# Fitting a nanobody to the UPF0235 protein CL505_02735

The site on UPF0235 protein CL505_02735, from Actinomycetota, posed a problem of mixed chemistry. Its strands carried nonpolar side chains among charged ones, and the nearby loops offered proline, glycine and further polar groups. A binder had to cover the greasy parts without stripping water from charges it could not pair. All structures and effects here were computed, by predicting each complex and rating its interface, rather than measured.

Target sequence: MPPPEPFRFPVRIRPRARSEHVGGTWGPDGVLLAAVQAPAVDGKANKAVLRALATALEISRRNLRIVGGERSRDKLVEVADPPVDMSERLGQLLSI

Starting nanobody (VHH): QVQLVESGGGLVQPGGSLRLSCAASGFTISDNGMTWVRQAPGKGPEWIAVIIGDVVVNRTDSTKGRFTISRDNAKNTLYLQMTSLKPEDTALYYCAKWDDTPPLRLYRGPGTQVTVSS

A model of the two together, with the target as the first chain:
Amino acid sequence: MPPPEPFRFPVRIRPRARSEHVGGTWGPDGVLLAAVQAPAVDGKANKAVLRALATALEISRRNLRIVGGERSRDKLVEVADPPVDMSERLGQLLSI
Amino acid sequence: QVQLVESGGGLVQPGGSLRLSCAASGFTISDNGMTWVRQAPGKGPEWIAVIIGDVVVNRTDSTKGRFTISRDNAKNTLYLQMTSLKPEDTALYYCAKWDDTPPLRLYRGPGTQVTVSS
């Protein structure tokens, strides 16, 4: 049985938010919003985003990494070993 | 200034193929994150594919691997190769440029219509 392909998706970051929130979209392109309290200082917002995504998607944090846009508010996130319902989980968050 | 102009849409039969183009001016596409987005009548926008640097994400859940983003840096042009088109792919397709400078801006073109009908 071949290993599952990694799952990748874009996410848009809102740093310095009053509260943490993952869900819905921000902007006209249908990209998932991740609002985090951490400032947009290298590393802090990224770490907060990965933790928030892991919680929201119910995935182990160790299976998430940023693969593009490390210094950008628009990031590409990769899920290693994604659950079989990964697309459904992402779709539910996009609908919030 | 920044401009994005899409082309290559049209009426196509189910199972057909199209290649959409996005001609960019006012910036260098290889230096920017670029996205293809579609919006069907009565629905919200849906990202289809993203390219940043050498990293590509082609959406698989809604397109099942039938759509592939690419770019030609010499022509400063972004592409979306579409195959095995289905009626549910009918939408306005547009490209978008990410902007990392505050405030966050997303530049998009006017779009090119793709209609898949028998």

Residues are numbered sequentially along each chain, not by an antibody scheme. Every edit was made in the binder, on the best design so far, called the template.

In the starting model, the binder's CDR2 residues Val50, Ile52, Val55 and Val57 gathered around Leu76 on a target strand. In CDR3, Trp98 lay against target Pro10 and Asp74, Asp100 hydrogen-bonded to target Ser72, and Leu106 met the target loop at Pro28 and Asp29. The binder's framework held the same loop through Val37, Pro45, Trp47 and Tyr94.

Trial 1. With V50L/R59M/P102D/L104Y, the complex was predicted to form far less readily than with the template. Binder Val50 had rested on target Pro10 and Leu76, whereas Arg59 and Leu104 had only grazed the target and Pro102 had made no stable contact. Leucine may have crowded the patch at position 50, but the variant had no reliable pose in which to check this.

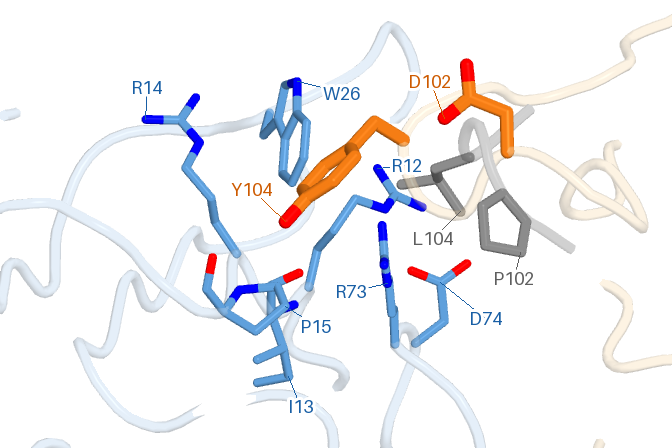
L104Y and P102D are overlaid on the template's pose near target Arg12, Trp26 and Arg73, with old side chains gray, new ones orange and target residues blue. Here and below, any dashes link polar atoms that lie close in one sampled model; only those that persist from model to model count as bonds in the text.

Trial 2. Predicted binding with I52L/D100I held about level, and the template was kept. The binder nevertheless sat differently. Its residue 52 left target Gly69 and Leu76 for the helical Leu90, while its residue 100 traded target Ser72 for packing and a backbone hydrogen bond with target Arg8. Similar outcomes can thus conceal different poses, and this tie did not show that the side chains were interchangeable.

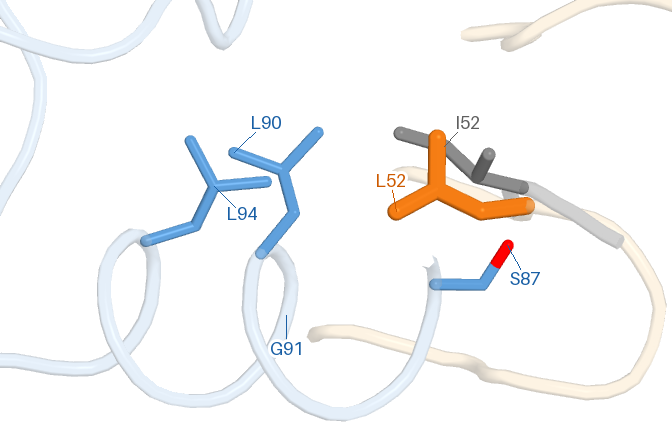
I52L is shown near target Ser87, Leu90 and Leu94, with the old binder laid onto the new pose.

Trial 3. Variant V55M/L104Q had far lower predicted affinity than the template. Binder Val55 had fitted against target Val67 and Leu76, while binder Leu104 had merely brushed target Trp26. Methionine is also nonpolar, but its long, flexible chain may have suited those strands less well than compact valine. No dependable pose emerged to distinguish the two edits.

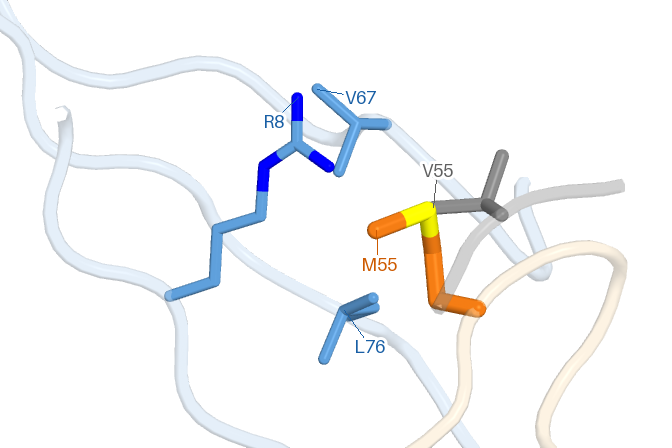
V55M is shown beside target Arg8, Val67 and Leu76.

Trial 4. For V57Y/L104D, the computed result was a large loss of binding relative to the template. Binder Val57 had touched target Arg8 and Leu76, where a tyrosine ring would need much more room. Aspartate also put a charge at binder position 104, near target Trp26. Either could have contributed, and the new contacts could not be assigned.

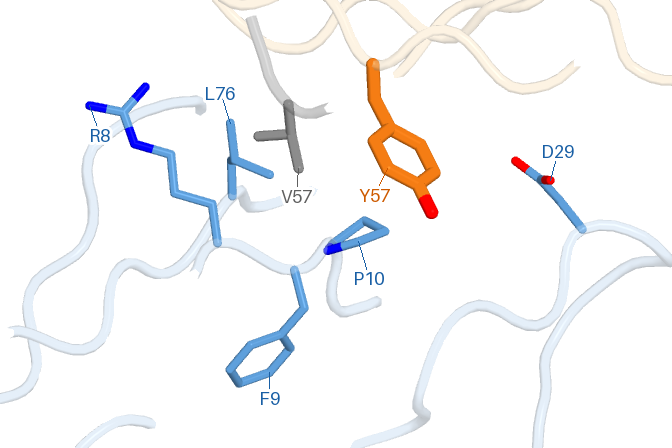
V57Y is shown with target Arg8, Pro10 and Leu76.

Trial 5. The predicted effect of V55L/V57L/D100S/L106G on binding was strongly negative. Both binder valines had touched target Leu76, and both became larger. Meanwhile, serine shortened the side chain at target Ser72, and glycine removed the one lying on target Pro28 and Asp29. The pose became uncertain, perhaps because crowding in one place coincided with lost contact in others.

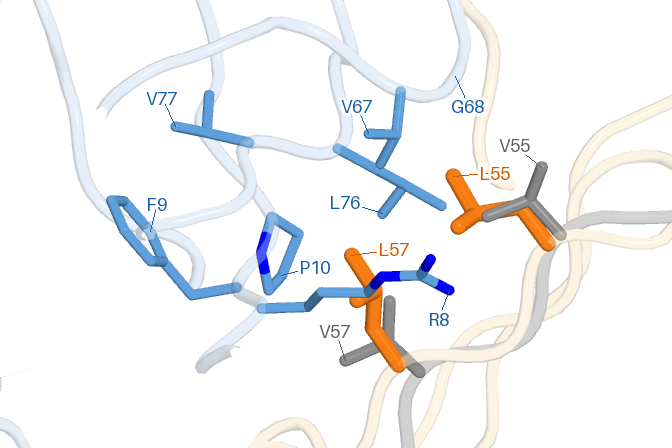
V57L and V55L are overlaid on the template's pose near target Arg8, Val67 and Leu76.

Trial 6. When introduced into the template, I52V/V55Y/W98Y/D100S severely impaired predicted binding. Every edited position had been in contact: the CDR2 pair with target Leu76, binder Trp98 with target Pro10 and Asp74, and binder Asp100 with target Ser72. Tyrosine may have been too bulky at 55 or too small to replace tryptophan at 98. Without a trustworthy pose, no single edit could be blamed.

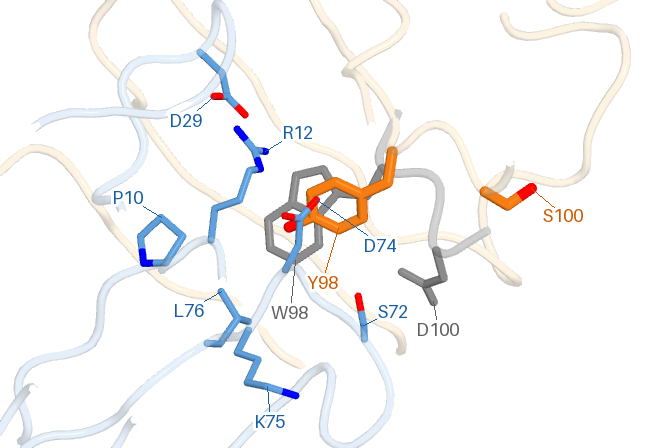
W98Y and D100S are overlaid on the template's pose near target Pro10, Ser72 and Asp74.

Trial 7. After I52F/V57M/W98E/L106N, the complex was expected to form much less readily. Glutamate replaced the binder ring that had lain against target Asp74, plausibly bringing like charges together. Asparagine made the partner of target Pro28 polar, and the CDR2 edits added bulk around target Leu76. These remained possible causes only, as the variant could not be placed with confidence.

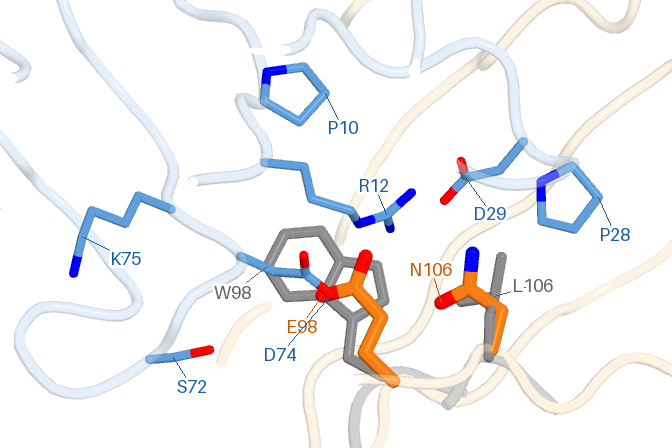
W98E and L106N are overlaid on the template's pose near target Pro28, Asp29 and Asp74.

Trial 8. Modelled binding with N32Y/G33Y/I52V/V56P worsened sharply. Binder Asn32 and Gly33 in CDR1 had made no lasting contact, Ile52 had touched target Gly69 and Leu76, and binder Val56 had formed a backbone hydrogen bond with target Arg8. Proline lacks an amide hydrogen and restricts the backbone, so it may have distorted CDR2. The added tyrosines could also explain why no clear pose was found.

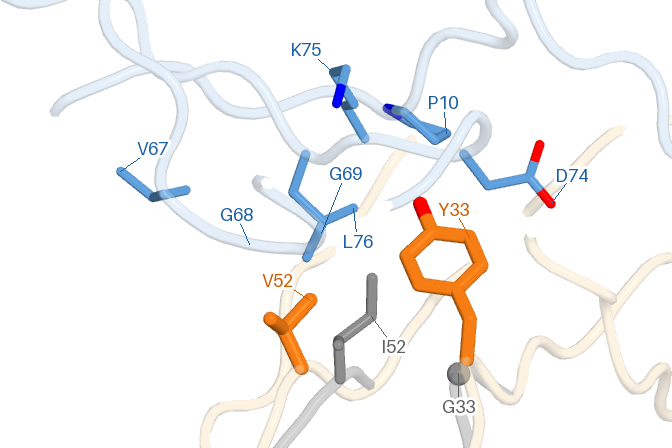
I52V and G33Y are overlaid on the template's pose near target Gly68, Gly69 and Leu76.

Trial 9. Variant N32D/V56P/D99T/L106S fell far below the template in predicted affinity. Binder Asn32 and Asp99 had lacked steady partners, so the known contacts at stake were the backbone bond to target Arg8 and the packing against target Pro28 and Asp29. Proline could have disturbed the first and small, polar serine the second, although the new arrangement was unresolved.

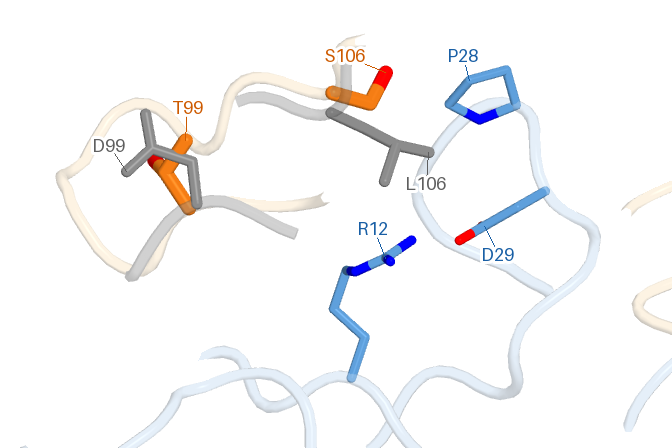
L106S and D99T are overlaid on the template's pose near target Arg12, Pro28 and Asp29.

Trial 10. For I52Y/V55M/R59V/L104W, the prediction was a large loss of binding against the template. Binder Ile52 and Val55, both on target Leu76, gave way to longer side chains, while the other edits altered glancing contacts with target Leu94 and Trp26. No credible pose resulted. As in trial 3, the outcome was consistent with limited room around target Leu76.

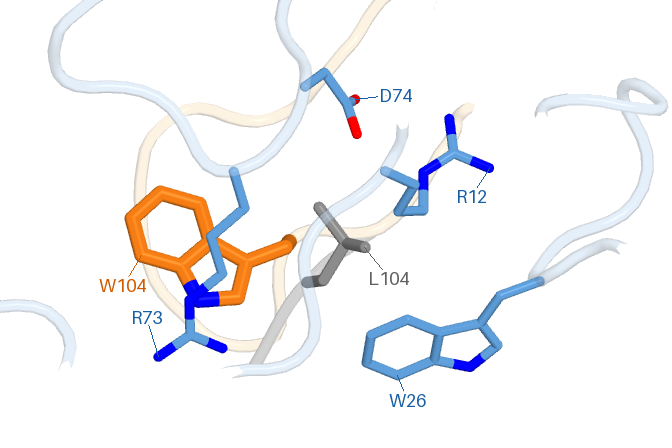
L104W is overlaid on the template's pose near target Arg12, Trp26 and Arg73.

Trial 11. The computed effect of V50I/V57L/W98V/L104F on binding was heavily negative. The binder valines on target Leu76 each grew by a carbon, and the broad ring against target Pro10 and Asp74 shrank to a small branch. All the replacements were hydrophobic, yet the model settled on no firm pose, suggesting that shape mattered as well as greasiness.

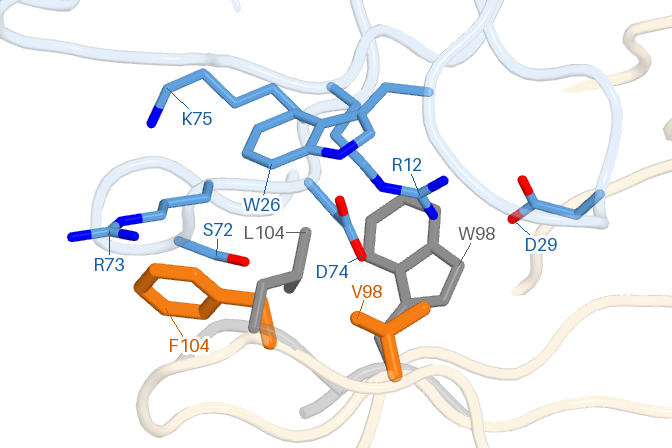
W98V and L104F are overlaid on the template's pose near target Arg12, Trp26 and Asp74.

Trial 12. Introducing V56P/L106S greatly impaired predicted binding. This pair came close to a control for trial 9, showing that the edits at binder positions 32 and 99 were not needed for a large loss. With the pose again uncertain, a disturbed backbone near target Arg8 could not be separated from lost packing on target Pro28 and Asp29.

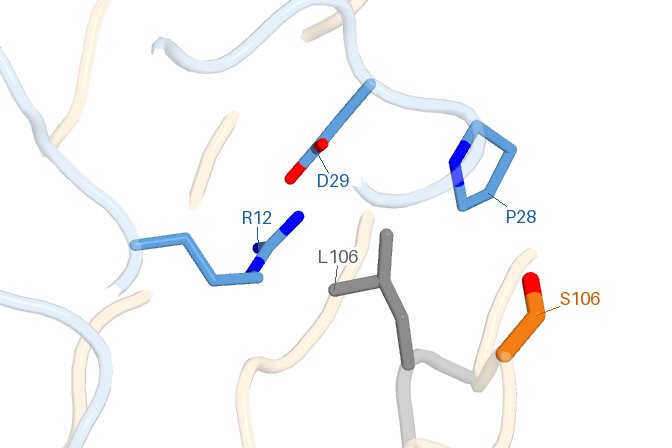
L106S is overlaid on the template's pose near target Arg12, Pro28 and Asp29.

Trial 13. With W98K/D100H, the modelled complex formed far less readily. Lysine might seem a natural partner for target Asp74, but it could not supply the flat surface that binder Trp98 had laid there and on target Pro10. Histidine also replaced the hydrogen-bond partner of target Ser72. No reliable pose supported a new salt bridge, and any charge attraction apparently failed to compensate.

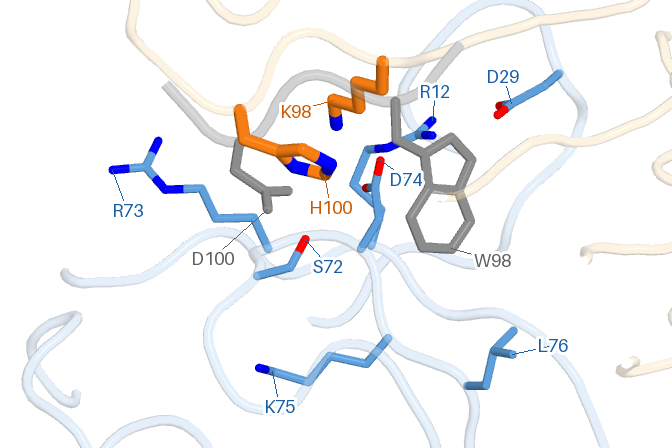
W98K and D100H are overlaid on the template's pose near target Ser72, Asp74 and Lys75.

Trial 14. Predicted binding with V50W/R59Y/P102E/L104E worsened greatly. Tryptophan probably overfilled the space that binder Val50 had occupied against target Pro10 and Leu76. The other positions had made little or no contact, although adding two negative charges to CDR3 could also have mattered. The variant's placement was too doubtful to decide.

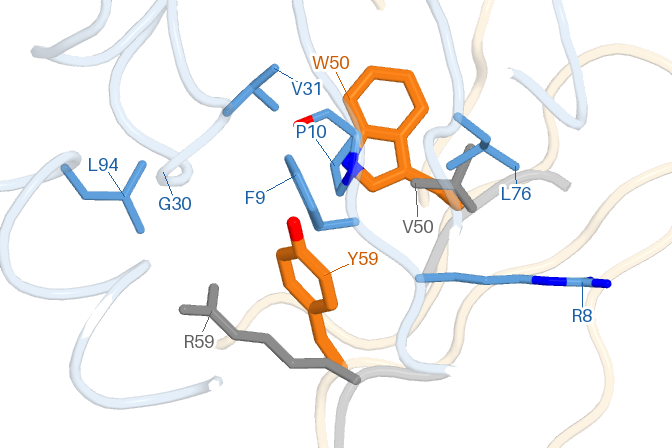
V50W and R59Y are shown with target Pro10, Leu76 and Leu94.

Trial 15. Variant V55G/L106P had higher predicted affinity and became the template. Binder Pro106 lay against target Arg12 and Pro28, where leucine had met Pro28 and Asp29, and the binder's framework residues Tyr94 and Arg108 gained packing against that same proline. Binder Gly55 gave up target Val67 and Leu76 and only skimmed Arg8. The rigid proline ring may have seated CDR3 well enough to outweigh that loss, though neither edit was tested alone.

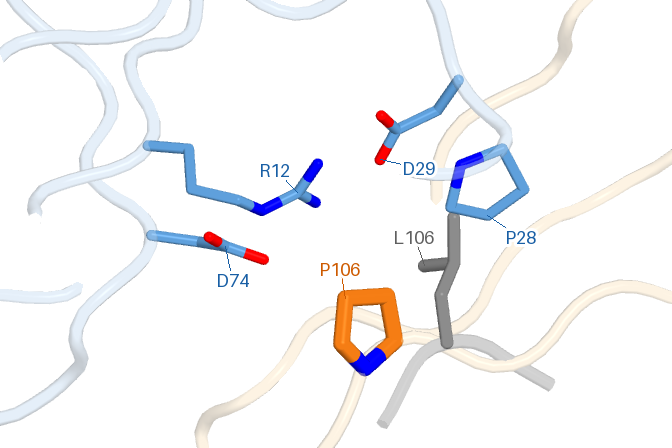
L106P is shown with target Arg12, Pro28, Asp29 and Asp74.

Trial 16. For V57Y/W98T, the computed result was a large loss of binding relative to the new template. In that template, binder Trp98 stretched along target Asp74, Lys75 and Leu76, a span that threonine was unlikely to cover. Tyrosine again added bulk where binder Val57 had met target Arg8 and Leu76. Either change might explain the lack of a convincing pose.

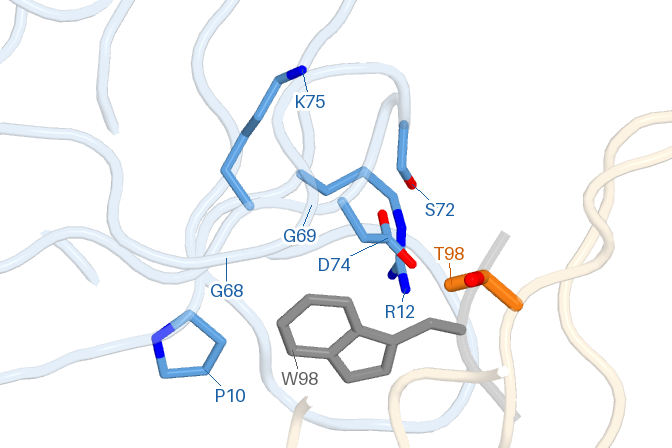
W98T is overlaid on the template's pose near target Pro10, Asp74 and Lys75.

Trial 17. The predicted effect of I52V/G55V/D100G/T101S on binding was strongly negative. Binder Ile52 had touched target Gly68 and Leu76, and binder Asp100 had rested on target Ser72, while positions 55 and 101 had offered little contact. Glycine at 100 removed a contacting side chain and may have loosened CDR3, but there was no secure pose to confirm it.

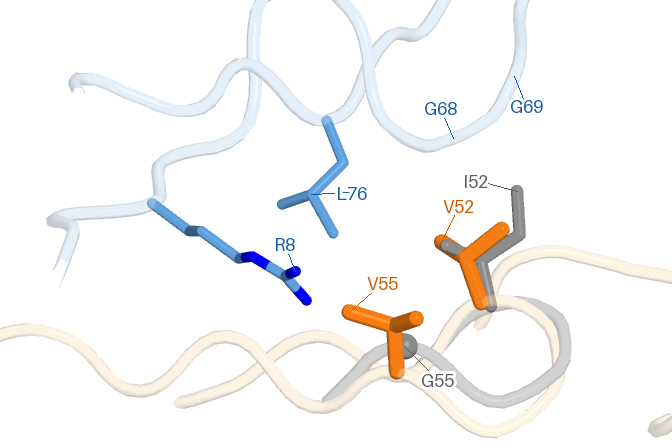
I52V and G55V are overlaid on the template's pose near target Arg8, Gly68 and Leu76.

Trial 18. Placed in the template, V56P/D99T/D100L/P106S severely weakened predicted binding. Binder Asp99 had by now formed a backbone hydrogen bond with target Asp74, next to the contact between binder Asp100 and target Ser72. Both binder residues changed, the ring against target Arg12 and Pro28 was removed, and proline again entered CDR2. Altered loop shapes were a plausible cause, with the new contacts left undetermined.

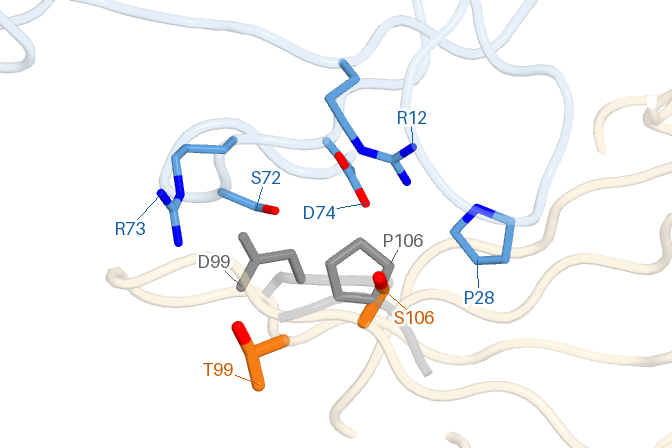
P106S and D99T are overlaid on the template's pose near target Arg12, Pro28 and Asp74.

Trial 19. With I29L/I52V/G55V/D99S, the complex was predicted to form far more readily, and these edits were carried forward. Binder Val52 kept the contacts with target Gly68 and Leu76, and the restored Val55 met target Arg8 and Leu76. Binder Ser99 retained the backbone bond to target Asp74 and added a further hydrogen bond to it, plausibly replacing repulsion between carboxylates with a hydroxyl donor. Binder Asp100 regained its hydrogen bond to target Ser72, while binder Tyr94 lost its packing on target Pro28 and binder Leu29 made no stable contact. Trial 17 had shared I52V/G55V, so the opposite outcomes arose from the accompanying edits. The contacts pointed to gaining Ser99 and keeping Asp100 in the binder, without isolating either.

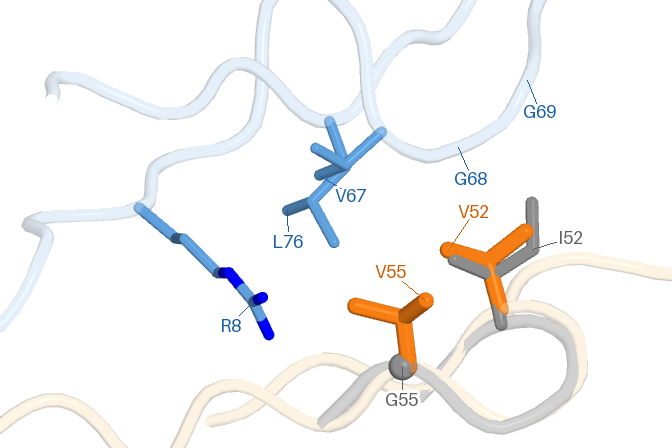
I52V and G55V are shown with target Arg8, Gly68 and Leu76.

The best design overall came from trial 19 and differed from the start by I29L/I52V/D99S/L106P. Its predicted binding was far better than the start's, and its interface was modelled with moderate confidence.

Final sequence: QVQLVESGGGLVQPGGSLRLSCAASGFTLSDNGMTWVRQAPGKGPEWIAVIVGDVVVNRTDSTKGRFTISRDNAKNTLYLQMTSLKPEDTALYYCAKWSDTPPLRPYRGPGTQVTVSS

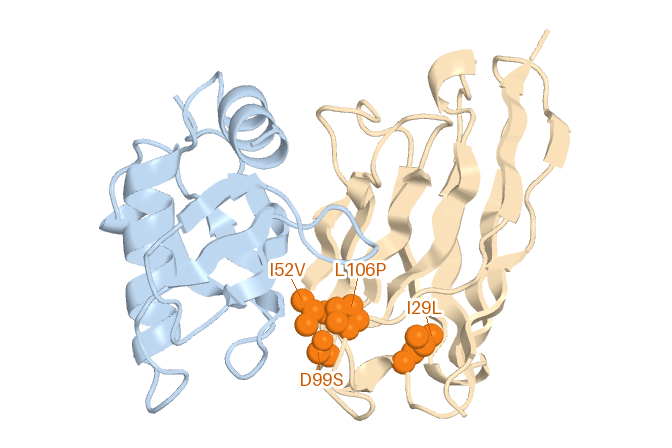
The whole final complex is shown with the target pale blue, the binder pale orange and the side chains that differ from the start as orange spheres.

Against this target, the predictions favored compact nonpolar side chains around target Leu76, with valine at binder positions 50, 52, 55 and 57. In CDR3 they favored a broad tryptophan at 98 along target Asp74 to Leu76, a small hydrogen-bond donor at 99 for target Asp74, an aspartate at 100 for target Ser72, and proline at 106 against target Arg12 and Pro28. The binder's framework also carried the interface, although it was never varied: Val37, Pro45, Trp47, Tyr94 and Arg108 held the target loop around Pro28 and Asp29, and binder Asp61 met target Ser87.

The predictions disfavored variants that enlarged the CDR2 cluster, put proline at binder position 56, replaced binder Trp98, or left glycine or a small polar residue at 106. Because edits always came in groups, these preferences described combinations more securely than any single residue.